How does a small protein grip a surface that is partly oily, partly charged, and bordered by a strand whose backbone needs hydrogen-bond partners? That was the problem posed by a putative quinol monooxygenase from Pseudomonas putida, and we will follow a 93-residue minibinder against it, swap by swap. The structures and binding effects are all model predictions, so experiments might tell a different story.

The target: MHTPATSTVEVTLCTGQCARILPHLHAIAQHARSVSGCIDCTVLQSSADPDVWVISSRWRSESALLHYFEHAPESVFSQLLDSGAIGSLSFTRFVPVEPPSPLQTLPQRCHP

The starting binder: SRRLRRRLIAFRIAPRVVVAVFSRPPRERAAPSGGDIDPRVQRVKLRFNPDGSIDLEVVAGGRRLRFHFRSAEEMERSYRDLMREVRAFLRSV

The predicted pose of the binder on its target:
């Protein structure tokens, strides 16, 4: 039985470092997407503060999420931390919320 | 070099601590609600200060547990004591 897991990592940069760090954040997201059990991984920048970024990831199970973090440091976090641009990392877990009615979430069709 | 080796230790220990804090202890997996992630843990924050020190904050049950390490090497040396304190904190929430 699958219990999807969602986490965010809020990355707060040292002032003025966003241009240096962006390729590393994308590399983290690309690496996460390549790992078995990753549903998706997205890099977001705060519209209010250019030094605040969020890496949002969804996983098929809690164990997939934990396994990824346990085995990621050598290829992912070391490059990020070695940059010297990171002021803080904040890891937050989210719990699933029962979805609203299907009528509110009906997908739009894009067609030829 | 010793400086490079120290930085590599720092980059390994900080994420390992985050994973360990979020992981449900094996002794508590007997609970029927079991999953791999500890449901009591809400947030884990790491701050990397300019002087090389590291702050760690664990948020659970609306309460906060904070640690300060003068360096990543100190954090690594303190790992067992750190995790003992975190687990005691989590039992108390």

At the outset, binder V44, L46 and F48 paired their backbones with target F91, L89 and G87. The binder's first helix lay alongside, and the intervening loop also reached the target.

## F22L+Q42N

Binder F22, in the helix, rested on target F91, while Q42, in the strand, only grazed target F91, T92 and R93. With both swaps, predicted binding was about on par with the start, which remained the current lead.

L22 met target R93 in a shifted pose, and N42 stayed peripheral. Apparently neither original side chain was essential in this arrangement.

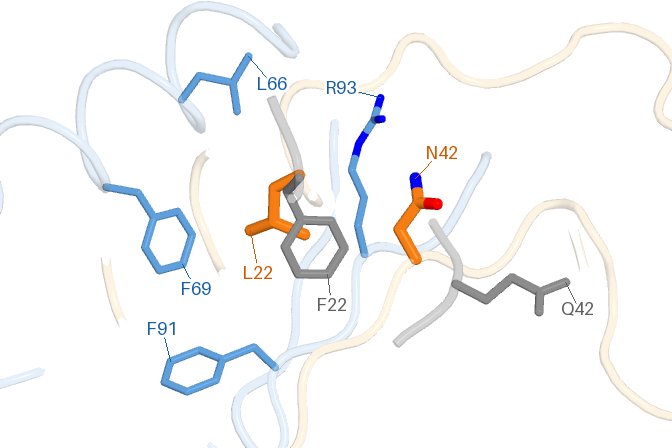
F22L+Q42N near target L66, F69, F91 and R93, with old side chains gray, new ones orange and target residues blue. Only one of the repeated predictions is pictured each time, with dashes for its possible hydrogen bonds; the text follows the consensus of the predictions, so the two can differ.

## D36K+V44Y

Binder loop residue D36 brushed target E62, S63 and L66, and V44 paired with target F91. This variant was predicted to be a weaker binder than the current lead.

K36 reached target E70, and Y44 kept its backbone bond while leaning on F91. But the pose moved, and binder R7, F11 and V18 each lost a contact, perhaps outweighing those gains.

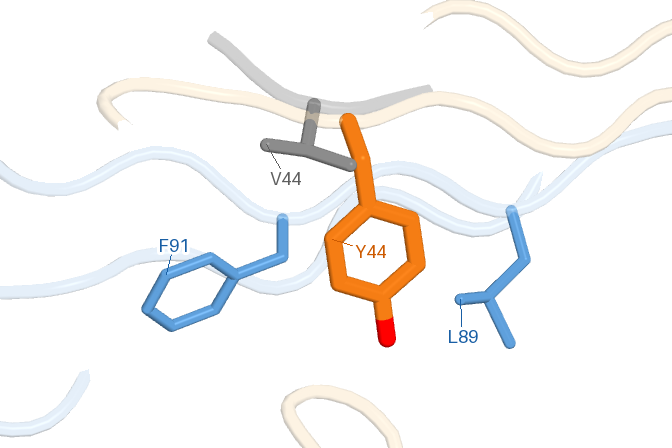
V44Y beside target L89 and F91.

## F48Y

Binder F48 nestled against target L81, I86 and L89. Introduced into this binder, F48Y was a predicted setback.

Y48 kept the backbone bond to target G87, but of those nonpolar neighbors it retained only L89. Tyrosine adds just a hydroxyl, which probably suited this oily corner poorly.

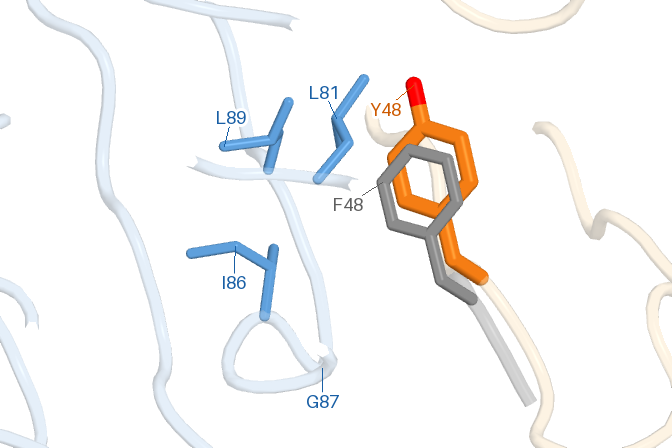
F48Y among target L81, I86, G87 and L89.

## P39W

In the binder's loop, P39 made a backbone hydrogen bond to target R93. Benchmarked against the current lead, P39W ranked higher for predicted binding and was carried forward.

Curiously, W39 had no lasting target contact. The pose shifted: binder V18 gained target F69, and binder F22 gained T92 and a backbone bond to R93, while some other contacts fell away. Removing proline's constraint may have let the helix settle differently.

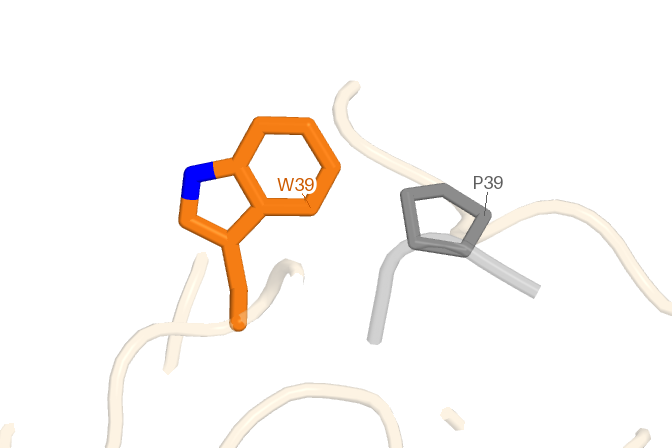
P39W, with the old binder laid onto the new pose and no target residue close enough to draw.

## R3H+V19L

On the binder's helix, R3 had no stable partner, and V19 touched target F69 and E70. In this variant, the modelled interaction was roughly preserved, so the lead stood.

H3 skimmed target G84, and L19 lay against L66 and E70. The larger side chain seemingly just traded one nonpolar neighbor for another.

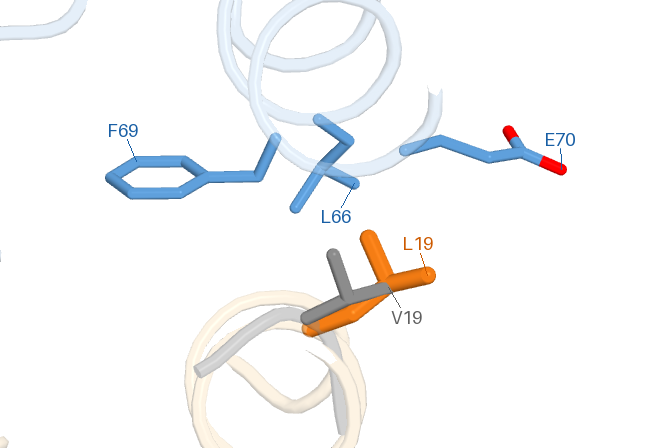
V19L near target L66, F69 and E70.

## R43S+F48R

On the binder's strand, R43 hydrogen-bonded to target T92, and F48 pressed against target L81 and I86. The variant was predicted to bind far more loosely than the current lead.

S43 still touched T92, without the bond. R48 bonded to the backbones of target I86 and G87 but gave up the nonpolar packing, and the shifted pose cost binder Q42 a bond to target R93. A charge in an oily corner was a plausible culprit, though either swap could have contributed.

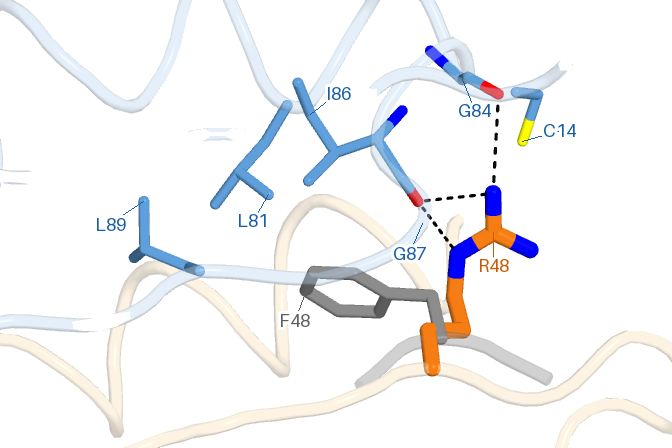
F48R with target residues including L81, I86, G87 and L89.

## V19N+R47Q

Binder V19 sat against target F69 and E70, and strand residue R47 against target S88. In computed binding, this variant was little different from the current lead, and it was not kept.

N19 moved to target L66, while Q47 held S88 and added a bond to the G87 backbone. An extra hydrogen bond may earn little when water could supply one anyway.

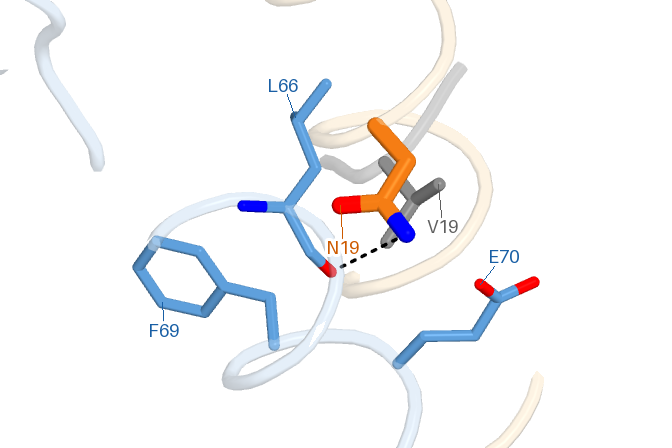
V19N beside target L66, F69 and E70.

## F22V

By now binder F22 contacted target F69, F91, T92 and R93. Introduced alone, F22V set predicted binding back.

V22 reached only target L66 and R93, and the backbone bond to R93 disappeared. Valine was probably too short to span this surface. The longer leucine had been tolerated, although in an earlier pose and with a second swap.

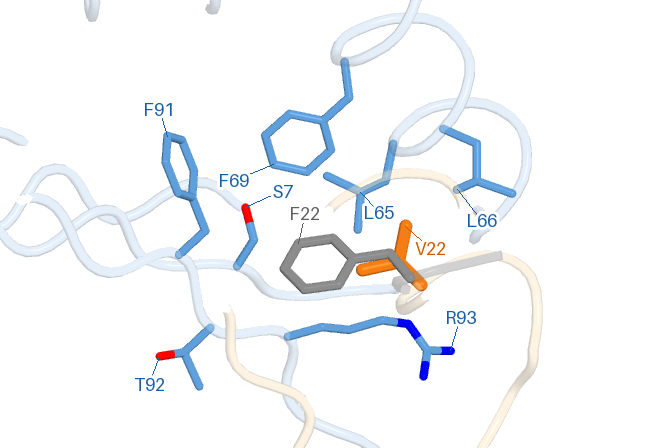
F22V with target residues including L66, F69, F91, T92 and R93.

## L46I+F48L

Binder L46 paired with target L89, and F48 covered target L81 and I86. Set against the current lead, the variant ranked about equally in predicted binding and was left behind.

Both backbone bonds survived. L48 lost the ring's contacts, but I46 added packing against target L89, which may have compensated.

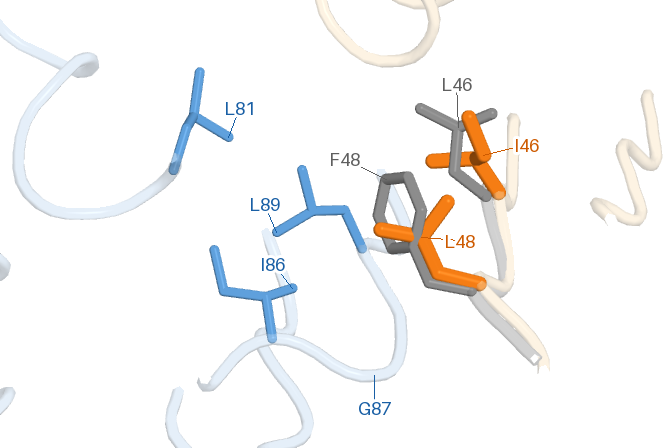
L46I+F48L near target L81, I86, G87 and L89.

## R40D+L46F

Binder loop residue R40 leaned on target V95, while L46 supplied its backbone bond to target L89. The predicted interaction was essentially preserved, leaving the lead unchanged.

D40 let go of the target. F46 kept the bond and reached target F91, while binder W39 found target V97, so gains and losses may have cancelled.

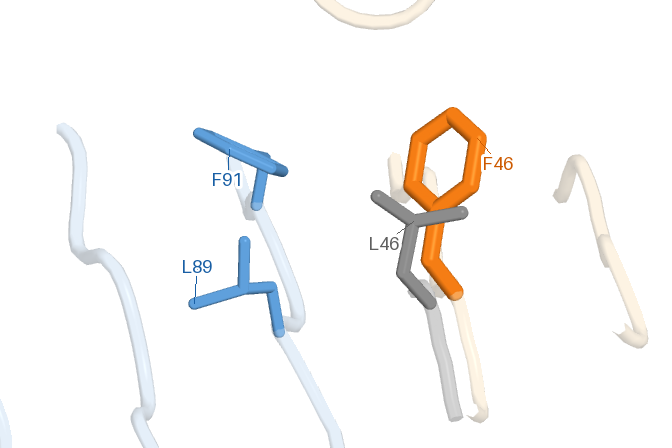
L46F beside target L89 and F91.

## R3F+V19S

Again binder R3 lacked a regular partner, and V19 touched target F69 and E70. The modelled binder was about as tight as the current lead, which stayed.

F3 found nothing to hold, and S19 hydrogen-bonded to target E70. Position 19 appeared comfortable with polar and nonpolar side chains alike.

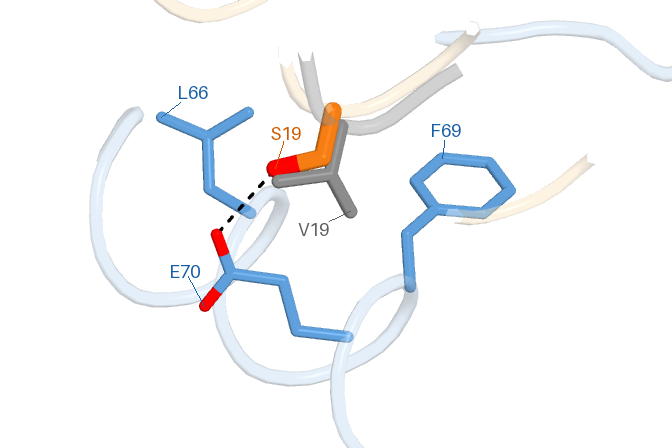
V19S near target L66, F69 and E70.

## Q42E+L46I

Binder Q42 held target R93 through backbone pairing and another hydrogen bond, and L46 paired with target L89. This variant was predicted to be a far weaker binder than the current lead.

You might expect glutamate to welcome an arginine, yet E42 lost both bonds. I46 kept its pairing, but the pose shifted, and binder V18 and F22 came off target F69. Since L46I had been tolerated alongside F48L, suspicion fell on Q42E, though it was never tested alone.

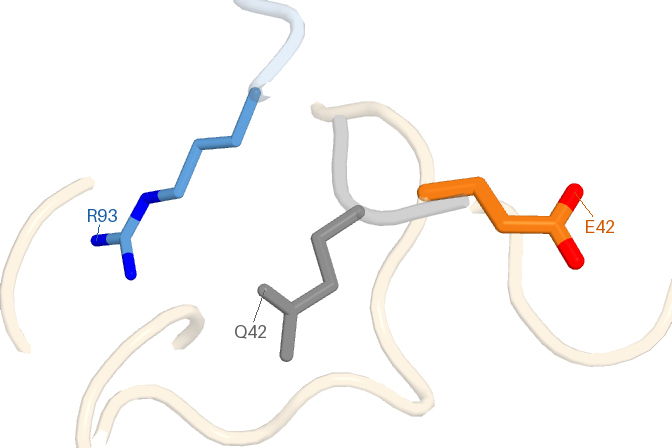
Q42E beside target R93.

## K45Q

On the binder's strand, K45 lay against target S90. Introduced into this binder, K45Q was neutral for predicted binding and was not retained.

Q45 made the same contact, suggesting that the positive charge mattered little.

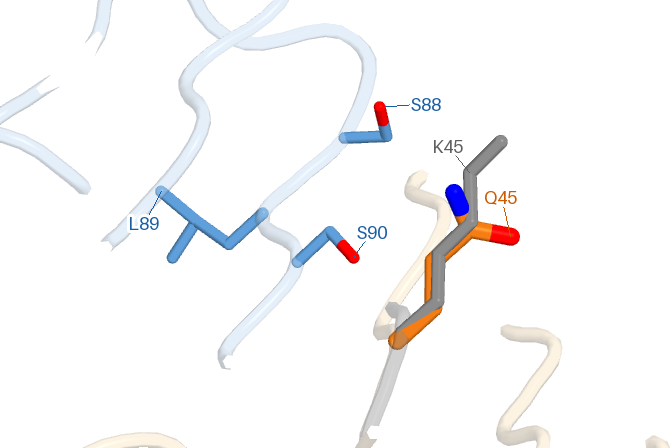
K45Q near target S88, L89 and S90.

## R7L

Binder helix residue R7, originally salt-bridged to target D82, now only grazed it. Compared with the current lead, R7L ranked about level for computed binding, and the lead held.

L7 met target L81, while binder F48 lost that same partner and binder F22 lost its bond to target R93. The exchange apparently brought no net benefit.

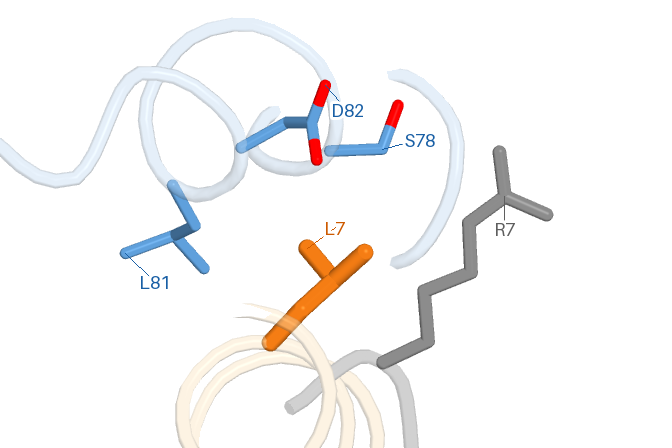
R7L near target S78, L81 and D82, with the old binder laid onto the new pose.

## R43F+F48V

Binder R43 bonded to target T92, and F48 rested on target L81 and I86. In this variant, the modelled interaction was weakened.

F43 touched T92 without a hydrogen bond, and V48 kept only its backbone bond to target G87. Valine may have been too small for the corner, but the two losses could not be separated.

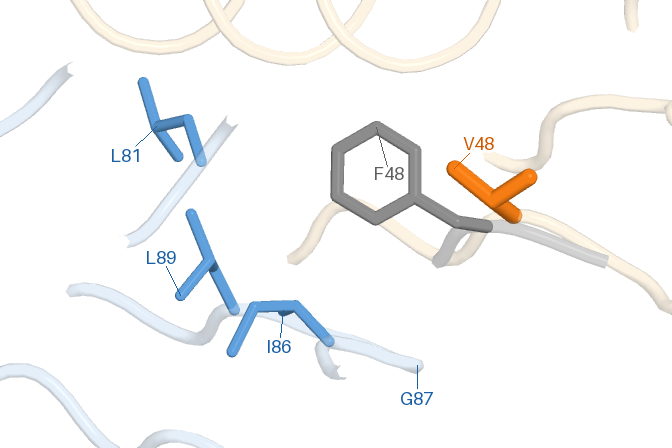
F48V among target L81, I86, G87 and L89.

## P15M+V41E

Binder P15, within the helix, touched target F77, while loop residue V41 had no persistent contact. The variant was predicted to bind more tightly than the current lead, and replaced it.

M15 settled against target F69 and F91, and E41 stayed free. Binder S1, R3 and L4 also gained target D82, G84 and S78, respectively. Flexible methionine suits aromatic neighbors, and removing proline may have regularized the helix, although V41E could share the credit.

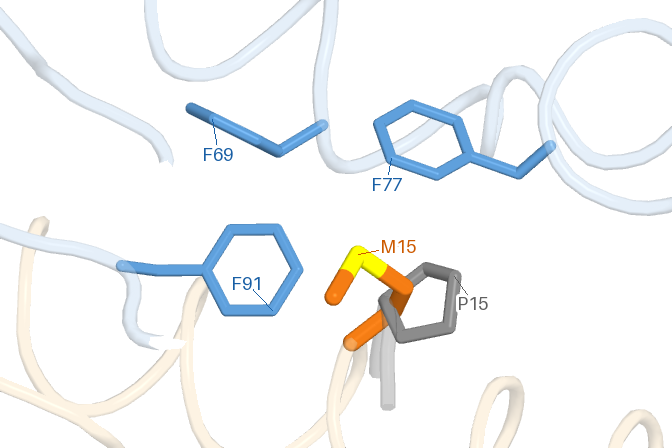
P15M with target F69, F77 and F91.

## What the predictions favor

The best design overall carried P15M+P39W+V41E. It ranked far above the start for predicted binding, with a confidently modelled interface.

Its sequence: SRRLRRRLIAFRIAMRVVVAVFSRPPRERAAPSGGDIDWREQRVKLRFNPDGSIDLEVVAGGRRLRFHFRSAEEMERSYRDLMREVRAFLRSV

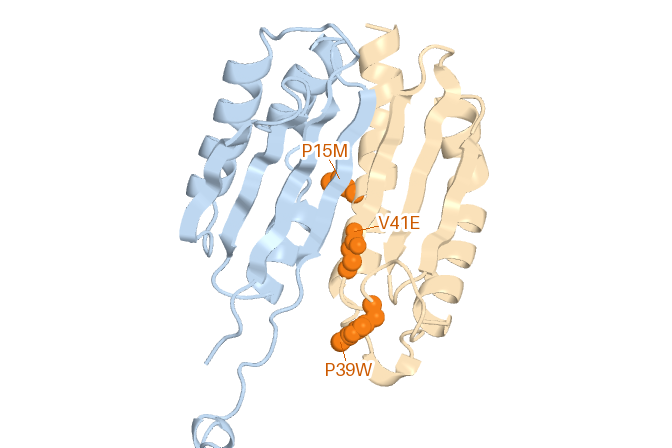
The final complex, with the target pale blue, the binder pale orange and side chains that differ from the start as orange spheres.

So what does this target want? The predictions favored a binder strand whose positions 42, 44, 46 and 48 paired with the backbones of target R93, F91, L89 and G87. Glutamine suited 42, valine suited 44, and several hydrophobic residues served at 46. Position 48 preferred a sizeable nonpolar side chain: phenylalanine, or leucine when accompanied by I46.

Beside that strand, they favored a helix with a nonpolar face, placing binder F11 against target F77, L81 and L89, and binder M15, V18 and F22 over target F69 and F91. Binder positions 3, 7, 19 and 45 were forgiving. Both advances replaced a proline and brought new contacts away from the swap.

The predictions argued against valine at binder position 22 and tyrosine at 48. Less certainly, because the swaps came in pairs, they disfavored arginine or valine at 48, losing R43, glutamate at 42, and D36K+V44Y. Judge each swap across the whole interface, because a contact gained in one place can cost others elsewhere.